Mutating a minibinder against a YbaB/EbfC family protein

The target is a YbaB/EbfC family nucleoid-associated protein from Streptosporangiaceae.

Target sequence: MPFDPAKIDLADLDRIRDEAQQTMRRLSGAEGELSSVQGVGSGASGLITVLTDGAGRVTKIDLNPRVTRLDSPTLAEELLRAIGTAQDEAARRTQELLENALGGQLPQQMFDPDRIEALLAESDASFAAFINEKTRRMGIDGGR

Starting binder, the first template: SLSYEERPKALLKAPIRKVAMETADKLFSVLEEYIKAGKSKEAIEKVKSAIQQIIDTKDALAN

Structure prediction before any mutation:
């Protein structure tokens, strides 16, 4: 249902604020679950196992000694595949936790481990610019 | 970059900021309508207070 600001009474105002605060607190409360997320990938018929954390950083590579049966290009290819699988699994689990907390879908770029710091910088700058623009346009200090 | 322990909290900051921004945008629109409609000073201050509470919650959780 489209949002119509002309139809919002004070009870609606309280509901909108409370729901947003509840969502933000649910997201913040998910930190423990996110810290336990891992991704697992395998390659070379189980001779290679790769683990990642929830952000997709590789934390363990386990090589069965029998990997020496592979030539080095094949070993590298299977290792890259195992890493990719582990990173995909971590991203999927992280997205699921965040979507459950939000009750909806998240943009895919939020799960890119190479962009976490850029995403943080972009989101902070976007919020600040938005608040500054609205405050300037309205000529008020209460919208800070 | 980020330590292992900092990464889960960092992943939460962007969606928290997005919720705050979307909510604040709605509330600024309500404020504009209240001002145009000549609502009481008390009603206008309640909308301003709600906006500030959203900003304060974002700052507490995603700063």
């Amino acid at each position: 249902m489209p949002f119509d600001p002309a139809k919002i009474d004070l009870a609606d105002l309280d509901r909108i604020r409370d729901e947003a605060q509840q969502t933000m607190r649910r997201l913040s409360g998910a930190e423990g679950e996110l810290s336990s997320v891992q991704g697992v990938g395998s390659g070379a018929s189980g001779l290679i196992t790769v683990l990642t954390d929830g952000a997709g950083r590789v934390t363990k590579i386990d090589l069965n000694p029998r990997v020496t049966r592979l030539d080095s290009p094949t070993l590298a290819e299977e290792l890259l595949r195992a890493i990719g699988t582990a990173q995909d699994e971590a991203a999927r689990r992280t997205q699921e936790l965040l979507e459950n907390a939000l009750g909806g879908q998240l943009p895919q770029q939020m799960f890119d481990p190479d962009r976490i710091e850029a995403l943080l910088a972009e989101s902070d700058a976007s919020f600040a610019a938005f608040i500054n623009e609205k405050t300037r346009r309205m000529g008020i200090d209460g919208g800070r | 970059s980020l330590s292992y322990e900092e990464r889960p909290k960092a992943l939460l900051k962007a969606p928290i900021r997005k919720v705050a921004m979307e909510t604040a945008d709605k509330l600024f629109s309500v404020l504009e309508e209240y001002i145009k409609a000549g609502k009481s000073k008390e009603a206008i201050e309640k909308v301003k207070s709600a906006i500030q509470q959203i900003i304060d919650t974002k700052d507490a959780l995603a700063n």

All structures and changes in binding described here are computed predictions, unconfirmed by experiment.

The first design puts leucine in place of the binder's Arg17, glycine in place of Ala24, leucine in place of Lys48 and glycine in place of Ile54. Predicted binding is about the same, so the template stays. On the first helix, Leu17 trades hydrogen bonds to target Leu120 and Ser123 for contact with target Phe127. On the second, Gly54 gives up packing against target Arg17 and Met24. Gains and losses may cancel.

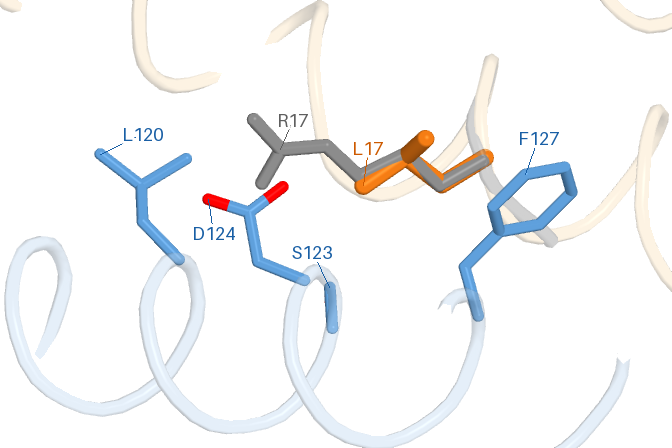
Leucine in place of Arg17 near target Ser123 and Phe127, with the old side chain gray, the new one orange and target residues blue. Throughout, dashed lines are the polar contacts of just the one model drawn; the discussion ignores those that don't recur across predictions.

Glutamine in place of Lys48 leaves computed binding level and is not kept. It rests against target Ile140, which the lysine only grazes, but that contact apparently adds little.

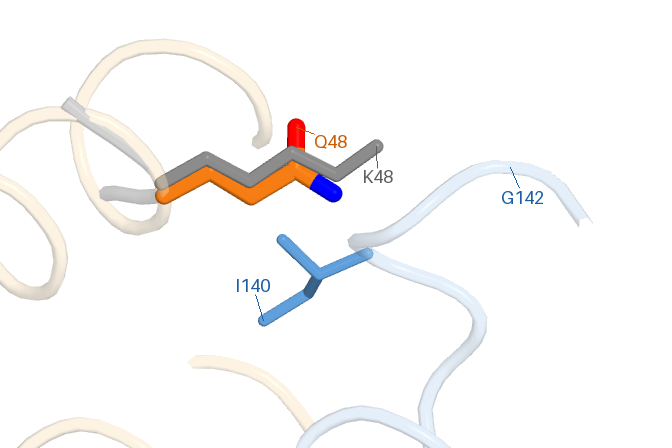
Glutamine in place of Lys48, beside target Ile140 and Gly142.

Next come lysines in place of Arg17 and Met21, tryptophan in place of Tyr34 and leucine in place of Lys58. The prediction is a tie, and the template stands. Lys17 forms a salt bridge with target Asp124, while the other replacements largely repeat the old contacts, including the hydrogen bond from position 34 to the backbone of target Ile8.

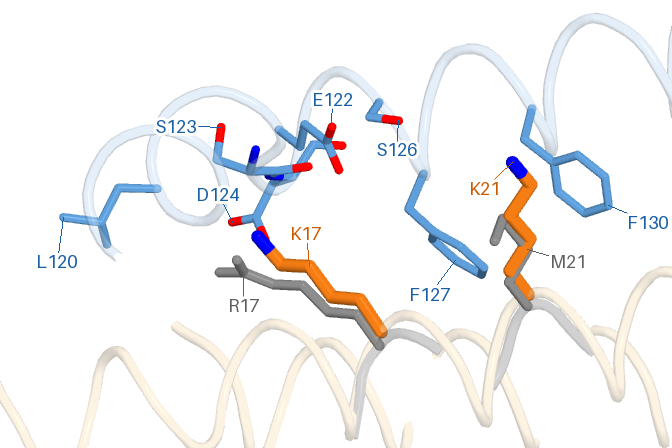
Lysines in place of Arg17 and Met21, with target Asp124, Phe127 and Phe130.

Leucine in place of Ala50, on the second helix, makes no real difference to predicted binding and is dropped. The larger side chain meets the same target residues as alanine, Leu13 and Arg17.

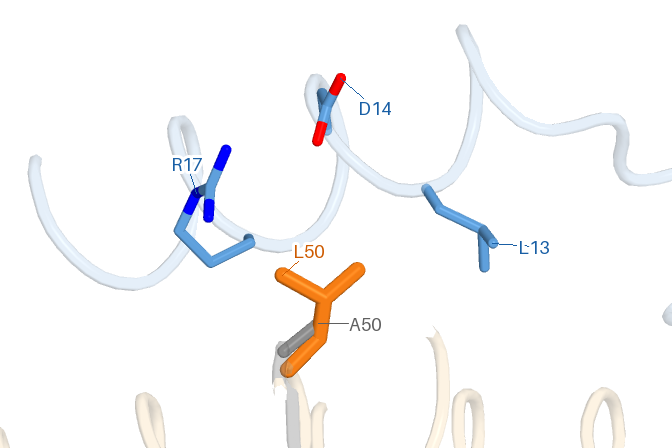
Leucine in place of Ala50, near target Leu13 and Arg17.

A design with histidine in place of Tyr4, leucine in place of Lys26, asparagine in place of Leu27 and valine in place of Ala43 comes out even in the prediction and is set aside. Leu26 reaches target Ile16 and Val43 settles against target Leu10. These nonpolar gains may be offset as position 4 lets go of target Asp53 and position 27 turns polar.

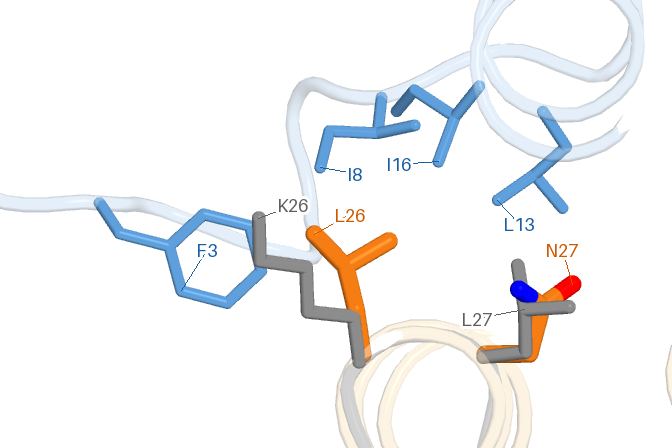
Leucine in place of Lys26 and asparagine in place of Leu27, with target Phe3, Leu13 and Ile16.

With tyrosine in place of Lys46, computed binding holds steady and the template is unchanged. Tyrosine keeps the contact with target Leu10, adds target Leu13 and hydrogen bonds to target Asp14. Elsewhere, binder Glu32 loses its salt bridge to target Arg137, perhaps balancing the gain.

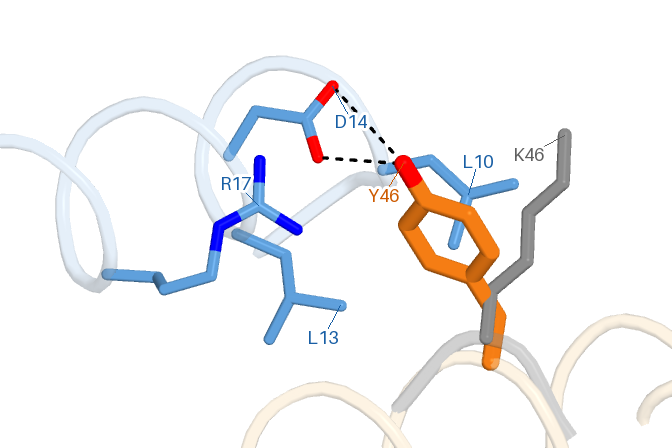
Tyrosine in place of Lys46, beside target Leu10, Leu13 and Asp14.

Isoleucine in place of Ala14, on the first helix, is expected to help. Alanine reaches only target Leu119, whereas isoleucine also meets target Met110 and Leu120. Nearby, binder Leu11 gains target Met110 and binder Pro15 gains target Leu106. The branched side chain probably fills a hydrophobic patch that a methyl group leaves partly empty. This design becomes the template.

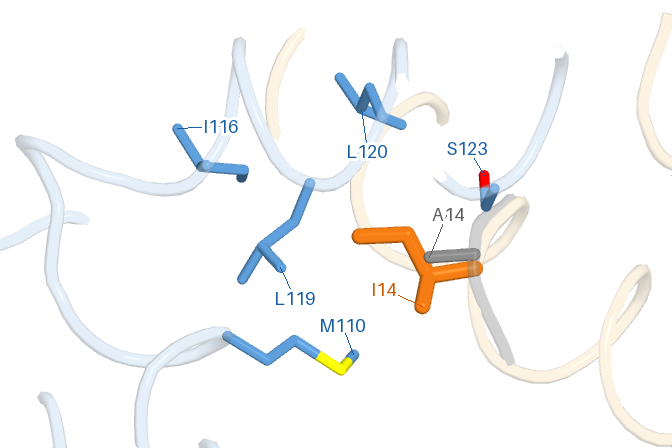
Isoleucine in place of Ala14, among target Met110, Leu119 and Leu120.

The next design carries arginine in place of Lys9, alanine in place of Glu32, proline in place of Lys46 and isoleucine in place of Val47. Predicted binding is weaker, and none is kept. Arg9 gains a salt bridge to target Glu31, but Ala32 cannot keep the one to target Arg137, and binder Ile14 slips off target Met110. Proline may also strain the second helix.

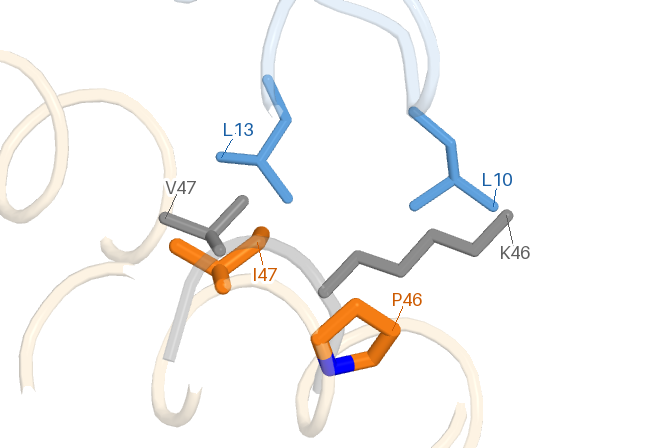
Proline in place of Lys46 and isoleucine in place of Val47, with target Leu10 and Leu13.

Asparagines in place of Arg7 and Ile14, proline in place of Met21 and arginine in place of Ala24 send computed binding far down, and the design is discarded. No reliable bound arrangement emerges, so there are no new contacts to read. A polar group in the hydrophobic patch and a proline in mid-helix are both plausible causes.

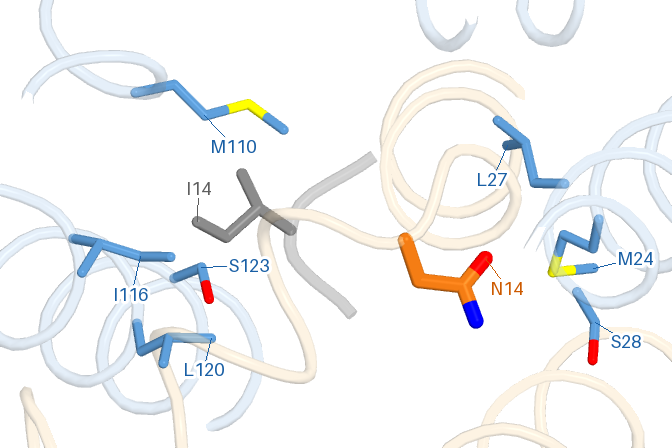
Asparagine in place of Ile14, overlaid on the template's pose near target Met110, Ile116 and Leu120.

Glutamine in place of Arg7 is expected to hurt, so arginine stays. Glutamine lies against target Ile116, which arginine only brushes, while binder Pro15 loses target Leu106. The contacts at position 7 itself do not explain the decline.

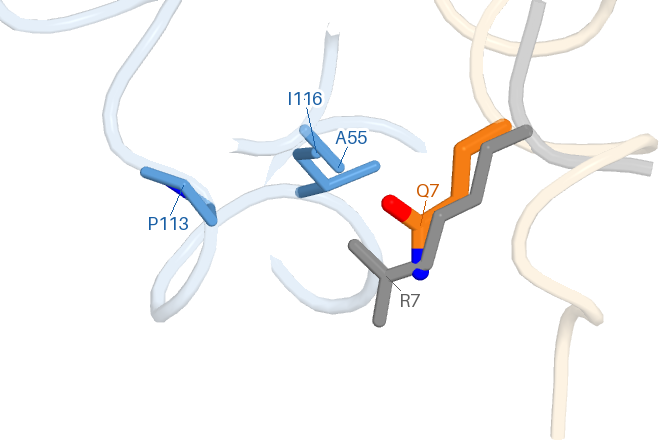
Glutamine in place of Arg7, with target Ala55, Pro113 and Ile116.

Another design combines arginine in place of Lys26, leucine in place of Ile51, glutamate in place of Ile54 and histidine in place of Leu61. It comes out far behind in the prediction and is dropped. Glu54 pairs with target Arg17 and Leu51 finds target Met138, but positions 54 and 61 both leave target Met24, and His61 makes no lasting contact. The lost nonpolar packing likely outweighs the new salt bridges.

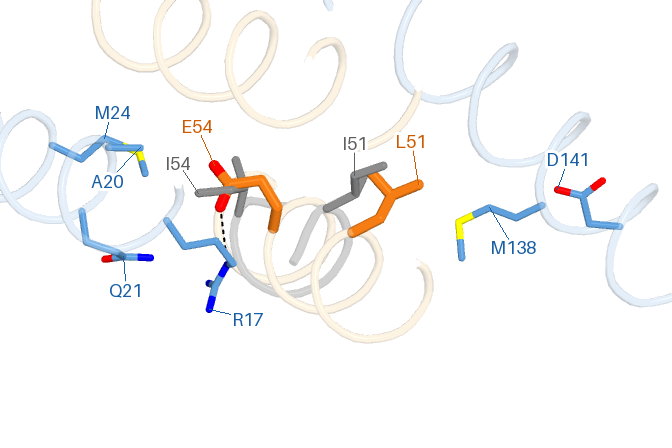
Glutamate in place of Ile54 and leucine in place of Ile51, with target Arg17, Met24 and Met138.

With glutamine in place of Leu2, valine in place of Pro8, glutamate in place of Lys26 and alanine in place of Leu61, computed binding goes down and the template stays. Position 2, in the N-terminal loop, loses its backbone hydrogen bond to target Glu117. Ala61 still touches target Met24 and its backbone bonds to target Ser28, but it no longer reaches target Arg25. Either loss could contribute.

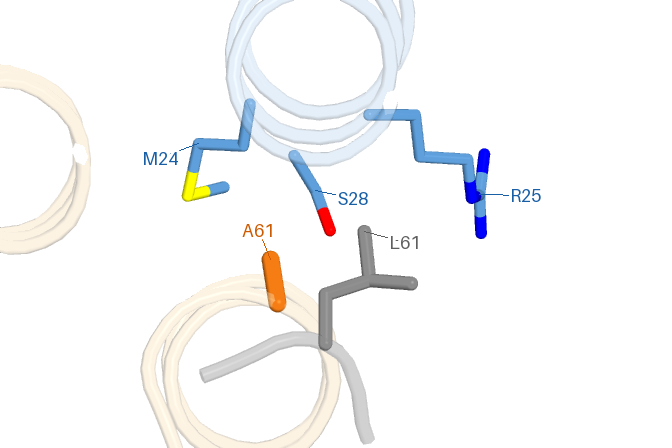
Alanine in place of Leu61, beside target Met24, Arg25 and Ser28.

Phenylalanine in place of Tyr4, arginine in place of Met21, glutamate in place of Lys48 and valine in place of Ile55 together weaken predicted binding and are not adopted. Lacking the hydroxyl, Phe4 makes no hydrogen bond to target Asp53, and Glu48 draws back from target Ile140. Arg21 and Val55 keep the old packing partners, so they seem less likely causes.

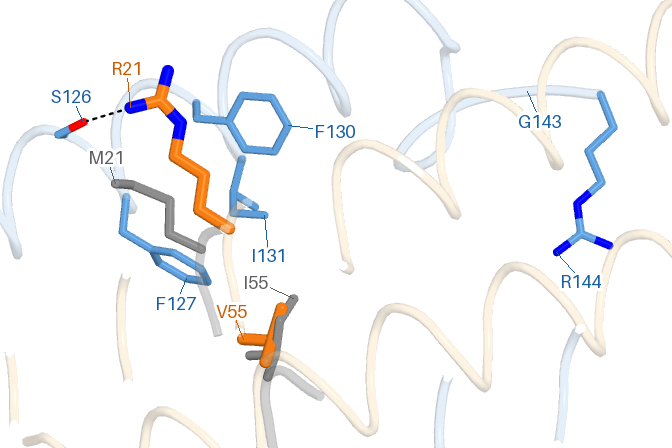
Arginine in place of Met21 and valine in place of Ile55, with target Phe127, Phe130 and Ile131.

A design with methionine in place of Leu11, glutamate in place of Asp25 and isoleucines in place of Leu27 and Phe28 falls behind in the prediction and is set aside. Met11 exchanges target Leu98 and Met110 for Thr94 and Phe111. Glu25 lacks the salt bridge to target Lys134, and Ile28 misses target Phe130, suggesting that shape and reach matter even when chemistry is similar.

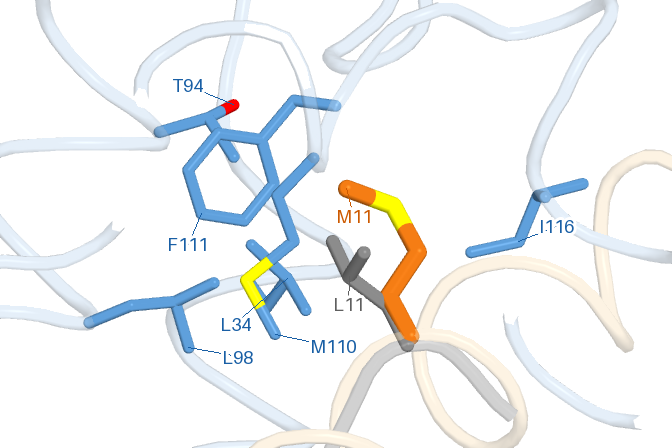
Methionine in place of Leu11, among target Thr94, Leu98, Met110 and Phe111.

Histidine in place of Met21 is expected to be neutral, and the template is retained. The ring lies against target Phe127 and Phe130 as methionine does, although binder Asp25 loses its salt bridge to target Lys134.

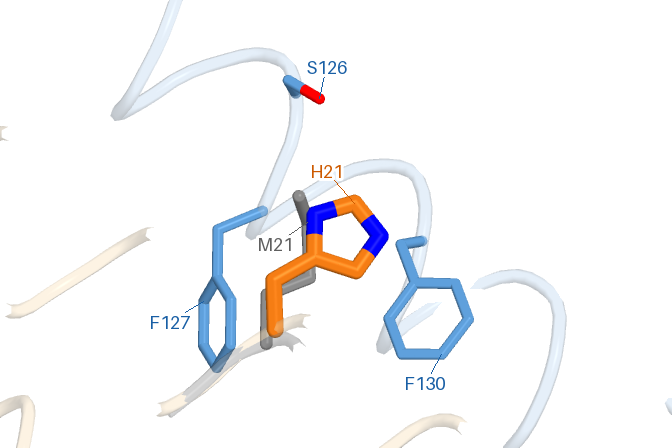
Histidine in place of Met21, beside target Ser126, Phe127 and Phe130.

With arginines in place of Ala10 and Phe28, isoleucine in place of Leu27 and phenylalanine in place of Leu31, predicted binding is much weaker, and nothing is carried forward. The binder cannot be placed on the target with confidence. In the template, Ala10 faces target Leu120 and Phe28 sits against target Phe130 and Met138, nonpolar surfaces that probably suit a bulky charge poorly.

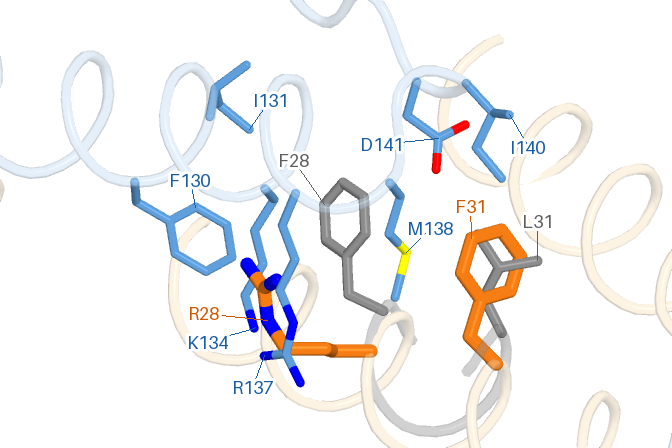
Arginine in place of Phe28 and phenylalanine in place of Leu31, overlaid on the template's pose near target Phe130, Lys134 and Met138.

Alanine in place of Ser1, isoleucine in place of Arg17, histidine in place of Met21 and tyrosine in place of Glu33 come out ahead in the prediction, and all are kept. The Ala1 backbone takes over the hydrogen bond to target Glu117. Ile17 trades hydrogen bonds for contact with target Phe127, and binder Lys58 now pairs with target Asp124. Tyr33 covers target Pro5 and Ala6, a nonpolar spot that may suit a ring better than a carboxylate. No single mutation earns the credit: His21 is neutral alone, and Leu17 also reaches target Phe127 in a design that only ties.

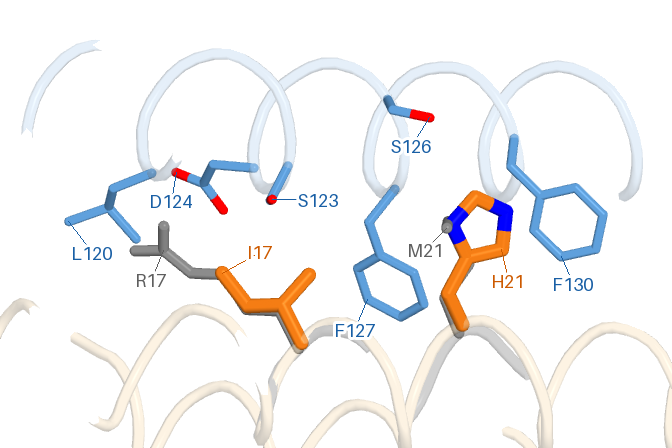
Isoleucine in place of Arg17 and histidine in place of Met21, with target Asp124, Phe127 and Phe130.

This design is the best overall. It carries Ala1, Ile14, Ile17, His21 and Tyr33, and its predicted binding is far stronger than that of the starting binder.

Final sequence: ALSYEERPKALLKIPIIKVAHETADKLFSVLEYYIKAGKSKEAIEKVKSAIQQIIDTKDALAN

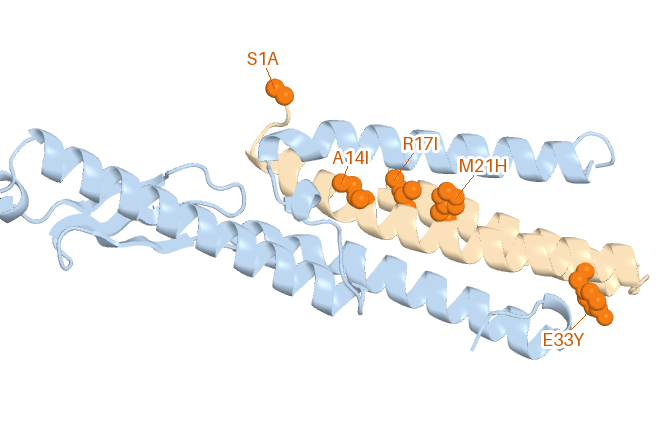
The final complex, with the target pale blue, the binder pale orange and side chains that differ from the start as orange spheres.

The predictions favor a binder that lays nonpolar side chains along this target's hydrophobic surfaces. The clearest preference is isoleucine over alanine at binder position 14, against target Met110, Leu119 and Leu120. Binder Leu11 and Pro15 flank it, and several weaker designs lose the contact between Pro15 and target Leu106. Binder position 7 favors arginine over glutamine.

Evidence from combined mutations is less certain. It supports keeping binder Phe28 and Leu31 against target Met138, and binder Ile54 and Leu61 against target Met24. Binder positions 17 and 21, facing target Phe127, accept varied side chains, and tyrosine fits at 33. The predictions argue against new prolines within the helices and against polar or charged replacements at binder positions 14, 28, 54 and 61, and they show no benefit from the added contacts at 46 and 48 or from extra bulk at 50.